Biochemist: An arginine in a loop beside several helices marks this site on our target, a glycosyltransferase family 1 protein. The binder is an antibody Fv.

The target sequence is: MFEEKLDALAQMMAEHMAAPFPPGFRGLSIAGRDMVLLDADSYAYAAVVLEGPLEERRRAGLSRLTEAFEKVLPAIGDEYGAKYYTHVRDMAVLAAEIETLRDK

The starting design is: VH: QVQLVQSGAEVKKPGASVKVSCKAFGYTFTDSVIHWVRQAPGQGLEWVGWIDPDDGQTNYAQKFQGRVTMTRDTSISTAYMELSRLRSDDTAVYYCARSKGFFVYFEIWGQGTMVTVSS VL: DIQMTQSPSSVSASVGDRVTIACRASESSLSSFNWYQQRPGKAPQLLIYAAFFLQSGVPSRFSGSGSGTDFTLTINSLQPEDFATYYCQQYSSNTVTFGGGTKLEIK

In silico complex, binder last:
Amino acid sequence: MFEEKLDALAQMMAEHMAAPFPPGFRGLSIAGRDMVLLDADSYAYAAVVLEGPLEERRRAGLSRLTEAFEKVLPAIGDEYGAKYYTHVRDMAVLAAEIETLRDK
Amino acid sequence: QVQLVQSGAEVKKPGASVKVSCKAFGYTFTDSVIHWVRQAPGQGLEWVGWIDPDDGQTNYAQKFQGRVTMTRDTSISTAYMELSRLRSDDTAVYYCARSKGFFVYFEIWGQGTMVTVSS
Amino acid sequence: DIQMTQSPSSVSASVGDRVTIACRASESSLSSFNWYQQRPGKAPQLLIYAAFFLQSGVPSRFSGSGSGTDFTLTINSLQPEDFATYYCQQYSSNTVTFGGGTKLEIK
Repeated sequence: MFEEKLDALAQMMAEHMAAPFPPGFRGLSIAGRDMVLLDADSYAYAAVVLEGPLEERRRAGLSRLTEAFEKVLPAIGDEYGAKYYTHVRDMAVLAAEIETLRDK
Repeated sequence: QVQLVQSGAEVKKPGASVKVSCKAFGYTFTDSVIHWVRQAPGQGLEWVGWIDPDDGQTNYAQKFQGRVTMTRDTSISTAYMELSRLRSDDTAVYYCARSKGFFVYFEIWGQGTMVTVSS
Repeated sequence: DIQMTQSPSSVSASVGDRVTIACRASESSLSSFNWYQQRPGKAPQLLIYAAFFLQSGVPSRFSGSGSGTDFTLTINSLQPEDFATYYCQQYSSNTVTFGGGTKLEIK
């Protein structure tokens, strides 16, 4: 279960690295979030979680990041952009789930 | 090997233009943003702008608006920076650097091109 | 557009010392903040990305830390090859800003 989630996270990160960044999203802000930084931050948190537990102050940051997608995703009109950022959200959520399991 | 190779040094007079090239090797040219960064002698790094080779979108630092044009030729994996109406304080080493995908850091830098503007 | 404050502008230190360099940014995103090393006559090289990740090949004596708008680079047990200039860099609103640089000189 826990090791399966780590393997899934690694797979999602690899899939994400293979996907082209959506055209027209550089410099775009949606629901108060810079779309490049939302992407980059989600990937960075996933990378840390894959290697080991987050520091306590970082856990709050990951939680806030996952919540940001609630407003961002519905506001994406572009079909590919929405698909791309749904994957980014799912990657960040999985990282947060792993951190929750580590608290136990 | 991934690398960026820039054109050779240039000497220009004030009022002229210069066009520096940056050729990419070892990766898919359209998958990374090319940034241009300059450094005057003895000074710090100054960002000039970026170009996305995939669609040609550019963004320039406010200081260079109206004087800089960034272009690319995807058939030869080459980015260009042209700076017009040169002044003596444009004397600098001009670097190209890439940021892959959604990253916003520069993991690969060109060797730099010295541009000297003097009378 | 975006201002960054880097301090100190220079530091003189001995081999084996611990050196800390600070930057204050205007943005707080984790991945917006990066560190570069530039040796004399060479292009800058990425040292740390996303505030604390070491680039491949960077010695573990380098570390990054910080959150919010305050970031630090620390060099533990300074070595002769660390004699260089260090720059912080921020990405925000499609633009890039470098700190003013910190020249590290050996005593």

How do they meet?

Structural biologist: The structures and binding effects are computed, not measured, and may be mistaken. Numbering is sequential along each chain; H: and L: mark the heavy and light chains, and target residues have no prefix. That arginine, Arg26, lies against H:Val33 and H:Trp50 and forms a salt bridge with H:Asp52. CDR-H3 covers Met17 and Tyr43, while the light chain follows the helix from Leu37 to Val48. Each variant is made from, and compared with, the best design so far, the incumbent.

Biochemist: In what direction, if any, would H:p.Phe102His + L:p.Ser31Trp move binding?

Structural biologist: Sharply downward, by prediction. In the incumbent, H:Phe102 nestles among His16, Met17, Phe21, Asp39, Ala40 and Tyr43, and L:Ser31 hydrogen-bonds to Asp41. The variant cannot be placed reliably. Histidine may be too polar for that pocket, or tryptophan too bulky beside the helix.

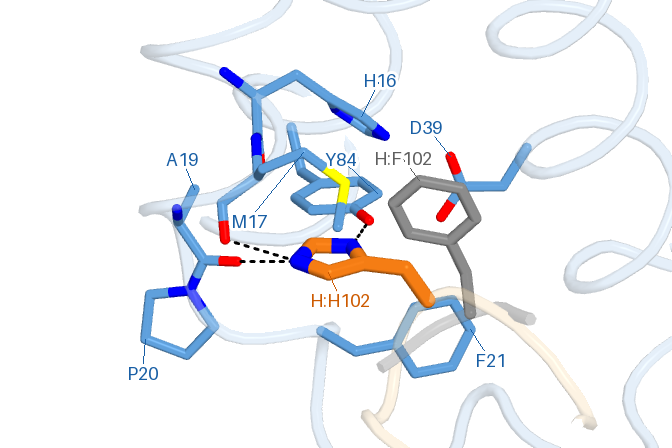
H:p.Phe102His is shown with target residues including Met17, Phe21 and Asp39, the old side chain gray, the new orange and the target blue. In every panel, a dashed line is a polar contact in that particular model; a bond that most other predictions lack is treated as absent in the text.

Biochemist: Does H:p.Lys100Tyr + L:p.Leu30His help or hurt?

Structural biologist: It is predicted to hurt. H:Lys100 rests on Met17 and L:Leu30 on Tyr45. The variant sits differently, its tyrosine meeting the target's Arg33 and its histidine only grazing Val48. Losing leucine's hydrophobic contact may matter, but neither change is isolated.

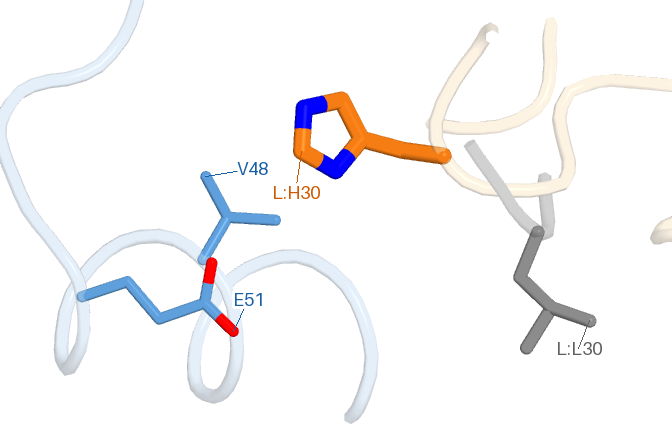
L:p.Leu30His appears near Val48 and Glu51, with the old binder overlaid on the new pose.

Biochemist: State how H:p.Phe103Met + L:p.Asn94Asp alters the interaction.

Structural biologist: The modelled interaction is diminished. The methionine keeps phenylalanine's partners, Met17 and Tyr43, and the aspartate in CDR-L3 still lies against Gly27, so the contacts don't explain the loss.

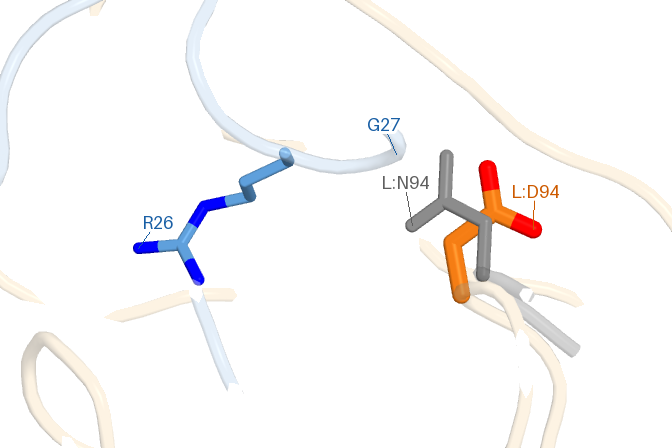
L:p.Asn94Asp is shown beside Arg26 and Gly27.

Biochemist: Which way, if any, would H:p.Gly101Ala + L:p.Tyr91Thr move binding?

Structural biologist: Far downward, in the prediction. The backbone of H:Gly101 hydrogen-bonds to Arg26, and L:Tyr91 covers Val36 and Leu37. No dependable arrangement emerges for the variant. Threonine may be too short to cover that hydrophobic patch, though the alanine could contribute.

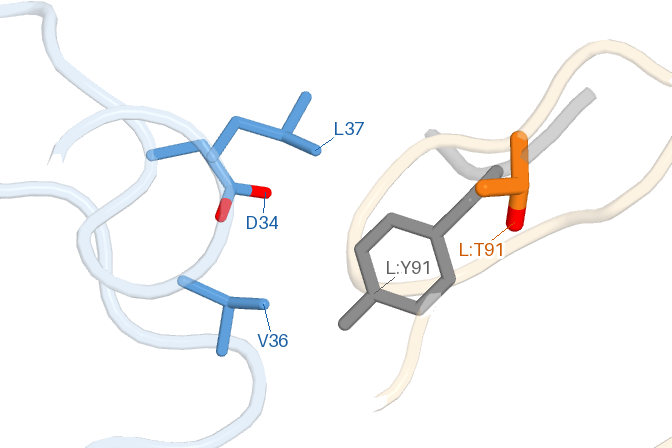
L:p.Tyr91Thr is shown with Asp34, Val36 and Leu37.

Biochemist: Does L:p.Ser29Arg + L:p.Phe53Val help or hurt?

Structural biologist: It hurts predicted binding badly. L:Ser29 touches Leu37 and hydrogen-bonds to Asp41, while L:Phe53 lies over Ala44 and Val48. The variant's placement is uncertain, so crowding by arginine and lost reach with valine are only possibilities.

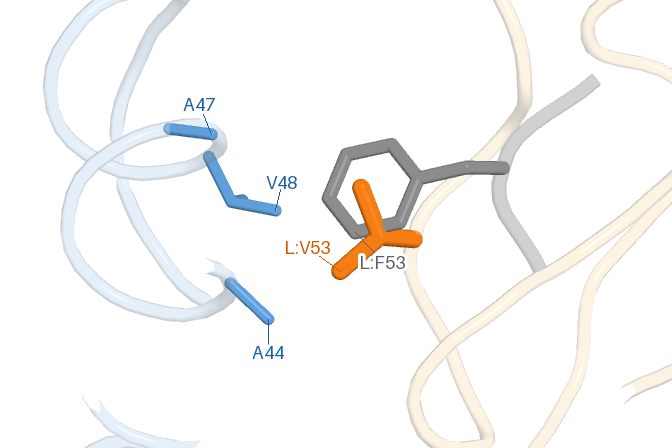
L:p.Phe53Val is shown with Ala44, Ala47 and Val48.

Biochemist: How does H:p.Val104Ala alter the interaction?

Structural biologist: The predicted interaction is greatly diminished. This CDR-H3 valine sits against Leu37, and alanine leaves no trustworthy complex. As this is a lone change, valine's two extra carbons appear important, perhaps for covering Leu37 or supporting the loop.

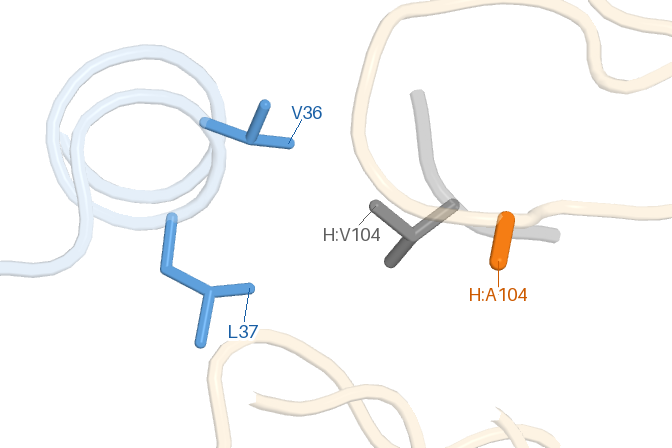
H:p.Val104Ala appears near Val36 and Leu37, with the variant overlaid on the earlier pose.

Biochemist: In what direction, if any, would L:p.Ser29Gly + L:p.Phe52Glu move binding?

Structural biologist: Steeply downward, as modelled. Glycine gives up serine's contacts with Leu37 and Asp41. Glutamate trades the ring's packing against Val48 and Arg58 for a salt bridge to Arg58. The binder shifts, and L:Ser31 stops packing against Asp41. The new charge pair apparently cannot repay those losses.

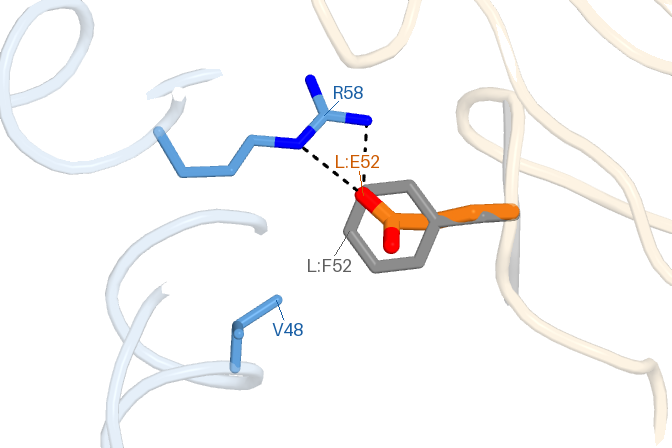
L:p.Phe52Glu is shown with Val48 and Arg58.

Biochemist: Does H:p.Gln57Lys + H:p.Gly101Lys help or hurt?

Structural biologist: It helps, by prediction, and becomes the incumbent. Where glutamine only brushes Arg26, H:Lys57 in CDR-H2 lies against it and hydrogen-bonds to its backbone. H:Lys101 keeps its own backbone bond to Arg26, adding contact with Met17 and a bond to the backbone of Ala19. L:Leu30 also gains Ala44. Lysine's long chain and terminal amine plausibly suit exposed backbone carbonyls, though the credit cannot be divided.

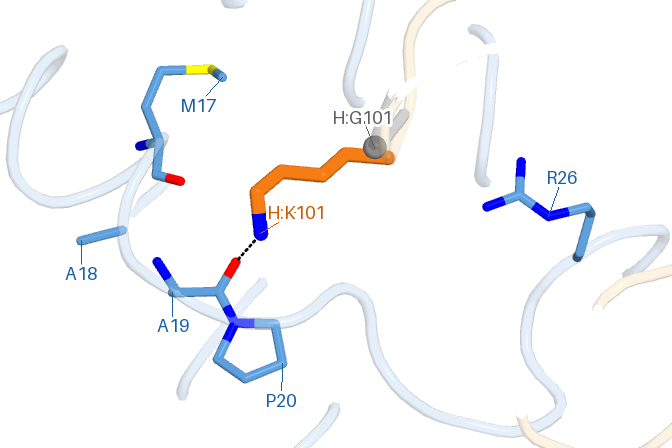
H:p.Gly101Lys is shown with Met17, Ala18, Ala19, Pro20 and Arg26.

Biochemist: State how H:p.Asp52Trp + H:p.Asp55Asn alters the interaction.

Structural biologist: It is expected to be much diminished. Tryptophan hardly reaches Arg26, forfeiting the packing and salt bridge of H:Asp52, and H:Asn55 loses a faint contact with Gly24. Removing the arginine's charge partner seems the likelier cause.

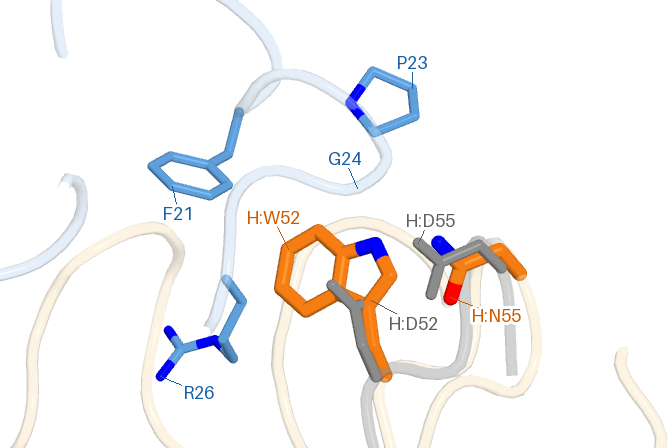
H:p.Asp52Trp + H:p.Asp55Asn is shown with Phe21, Pro23, Gly24 and Arg26.

Biochemist: Which way, if any, would L:p.Glu27Gln + L:p.Ser31Gly move binding?

Structural biologist: Sharply downward, as computed. L:Gln27 skims Leu37 just as glutamate does. L:Gly31 keeps its backbone bond to Asp41 but loses the side-chain bond and the packing against Ala40 and Asp41. That probably outweighs new contacts from L:Ser29 to Leu37 and from the L:Gly66 backbone to Arg58.

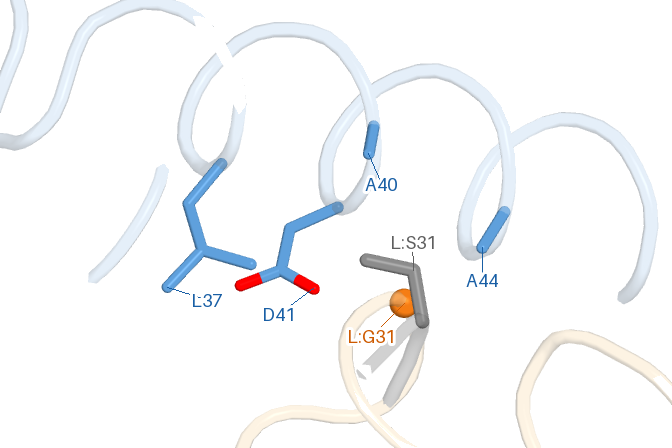
L:p.Ser31Gly is shown with Leu37, Ala40, Asp41 and Ala44.

Biochemist: Does H:p.Val33Asp + H:p.Lys100Tyr help or hurt?

Structural biologist: It hurts in the prediction. H:Asp33 keeps valine's contact with Arg26 and adds a salt bridge, while H:Tyr100 settles against Met17, which the incumbent's lysine only grazes. These apparent gains leave the result unexplained, although burying a carboxylate can be costly.

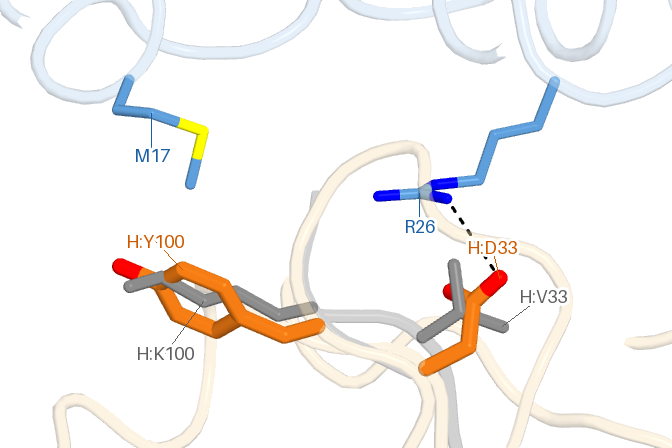
H:p.Val33Asp + H:p.Lys100Tyr is shown with Met17 and Arg26.

Biochemist: How does H:p.Asp54Thr + H:p.Phe103Val alter the interaction?

Structural biologist: The computed interaction is greatly diminished. Threonine loses a marginal contact with Pro23. Valine leaves Met17 and Tyr43 and merely brushes Arg26 and Val36. Elsewhere, H:Lys101 gains Phe21, and Ala44 passes from L:Leu30 to L:Phe53. A short, branched side chain probably cannot span the surface that H:Phe103 covers.

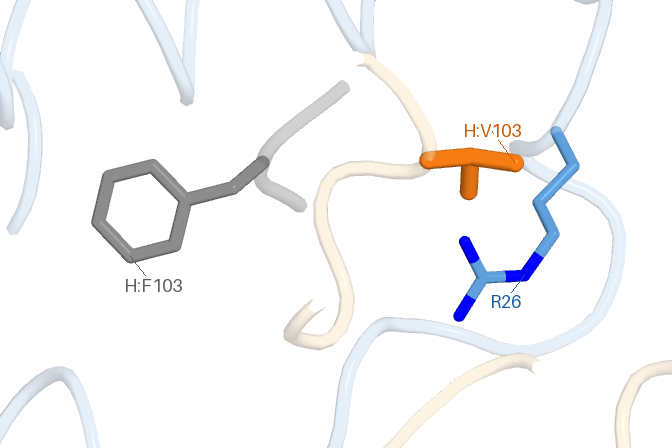
H:p.Phe103Val appears near Arg26, with the old binder overlaid on the new pose.

Biochemist: In what direction, if any, would L:p.Ala51Thr move binding?

Structural biologist: Upward, by prediction, so it joins the two lysines in the incumbent. This CDR-L2 alanine has no lasting target contact, whereas threonine lightly touches Arg58, and the L:Gly66 backbone gains a hydrogen bond to that arginine. The benefit may be indirect, through settling the neighbouring structure.

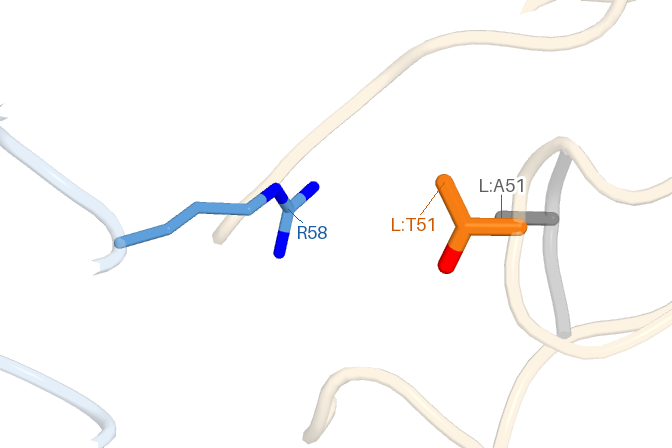
L:p.Ala51Thr is shown beside Arg58.

Biochemist: Does L:p.Ser31Ala help or hurt?

Structural biologist: It is expected to hurt. Alanine preserves the packing against Ala40 and Asp41 and the backbone bond, but lacks the hydroxyl that bonds to Asp41. That hydroxyl seems to matter, even though H:Lys101 gains a bond to the backbone of His16.

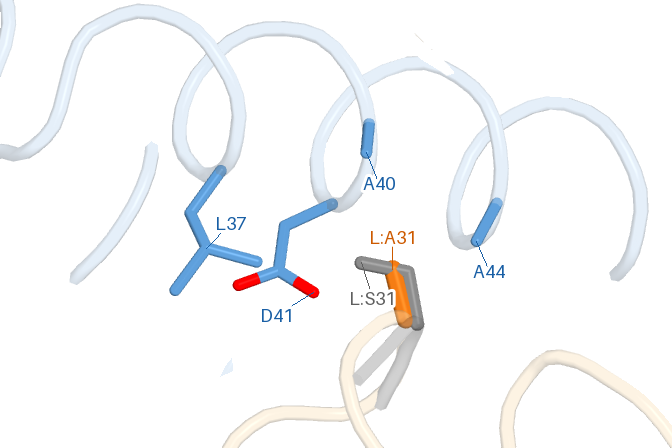
L:p.Ser31Ala is shown with Leu37, Ala40, Asp41 and Ala44.

Biochemist: State how H:p.Val33Ala + L:p.Phe53Ile alters the interaction.

Structural biologist: The predicted interaction is enhanced, and both changes enter the incumbent. H:Ala33 in CDR-H1 still meets Arg26. L:Ile53 keeps Val48 but drops the ring's contact with Ala47, and H:Asp55 gains a bond to the backbone of Gly24. Smaller nonpolar side chains may allow a closer fit, but either change could be responsible.

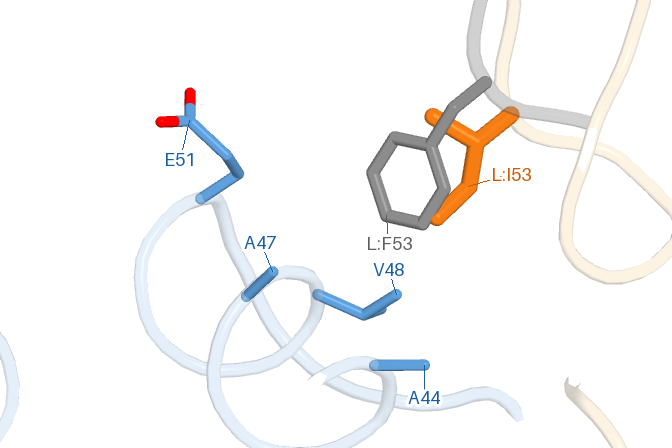
L:p.Phe53Ile is shown with Ala44, Ala47, Val48 and Glu51.

Biochemist: Which way, if any, would H:p.Ser99Thr + L:p.Ser93Asn move binding?

Structural biologist: Far downward, as modelled. Neither residue at H:99 holds a target contact, and L:Asn93 loses only a slight touch on Asp34. Yet H:Ala33 loses Arg26, H:Trp50 loses Gly27, and H:Asp55 loses its bond to Gly24. New contacts from H:Lys100 to Met17 and from H:Lys101 to His16 and Tyr84 apparently don't compensate.

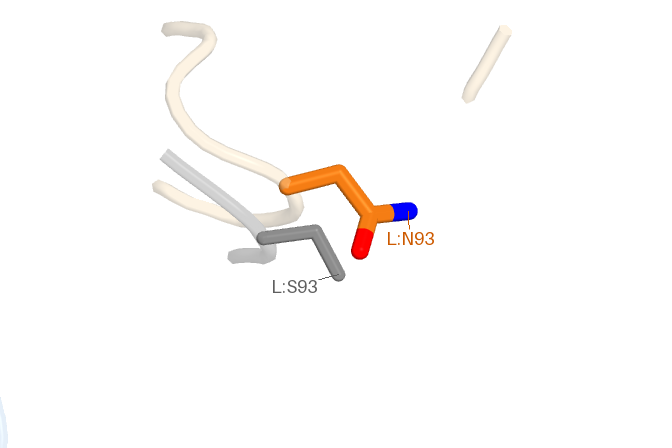
L:p.Ser93Asn is shown with no target residue near enough to draw.

Biochemist: Does H:p.Ser99Thr alone help or hurt?

Structural biologist: It hurts predicted binding severely. The position still has no stable target contact, but the same contacts with Gly24, Arg26 and Gly27 vanish, while H:Lys100 gains Met17 and Tyr43 and H:Lys101 gains His16. This change is therefore enough by itself. Its extra methyl at the base of CDR-H3 may disturb how the heavy-chain loops sit.

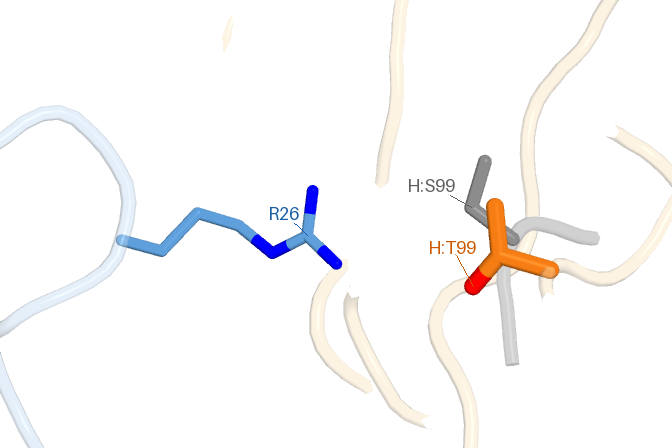
H:p.Ser99Thr is shown with Arg26.

Biochemist: How does L:p.Ser31Asn alter the interaction?

Structural biologist: The modelled interaction is diminished. Asparagine retains the packing, the bond to Ala40's backbone and its own backbone bond to Asp41, but loses serine's side-chain bonds to Asp41. H:Lys100 gains Met17 and L:Asn94 bonds to Gly27's backbone, without rescuing it. Polarity alone seems insufficient; serine's short reach probably positions the donor.

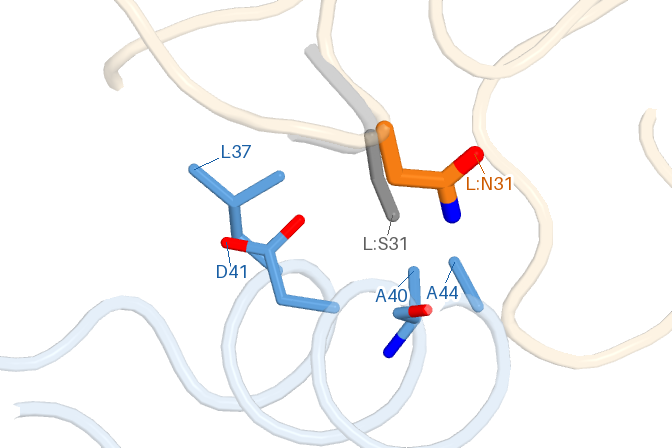
L:p.Ser31Asn is shown with Leu37, Ala40, Asp41 and Ala44.

Biochemist: Which design is best overall?

Structural biologist: The incumbent carrying H:p.Val33Ala + H:p.Gln57Lys + H:p.Gly101Lys + L:p.Ala51Thr + L:p.Phe53Ile. It is predicted to bind far better than the start, with a confidently modelled interface.

Its sequence is: VH: QVQLVQSGAEVKKPGASVKVSCKAFGYTFTDSAIHWVRQAPGQGLEWVGWIDPDDGKTNYAQKFQGRVTMTRDTSISTAYMELSRLRSDDTAVYYCARSKKFFVYFEIWGQGTMVTVSS VL: DIQMTQSPSSVSASVGDRVTIACRASESSLSSFNWYQQRPGKAPQLLIYATFILQSGVPSRFSGSGSGTDFTLTINSLQPEDFATYYCQQYSSNTVTFGGGTKLEIK

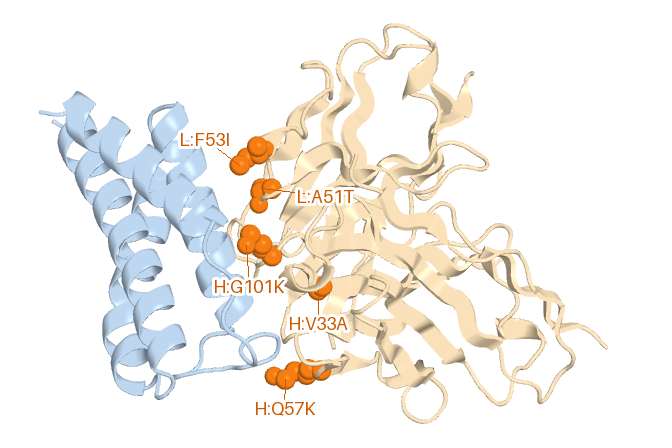
The whole final complex shows the target in pale blue, the binder in pale orange and the changed side chains as orange spheres.

Biochemist: What does this target want from a binder?

Structural biologist: Around Arg26, the predictions favor acidic H:Asp52, aromatic H:Trp50 and a small nonpolar residue at H:33, with lysines at H:57 and H:101 reaching the target's backbone. The Met17 and Tyr43 surface suits phenylalanines at H:102 and H:103. Along the helix, they favor serines at L:29 and L:31 for Asp41, and hydrophobic cover from L:Tyr91, L:Leu30, L:Phe52 and L:Ile53.

Much of that rests on paired changes. The cleanest evidence supports L:Ser31, L:Thr51, H:Ser99 and H:Val104. The predictions argue against shrinking H:Val104, replacing the hydroxyl at L:31 or branching H:Ser99, even though it makes no direct contact. They also caution against trading a nonpolar side chain for a salt bridge, since both variants that do so fare worse.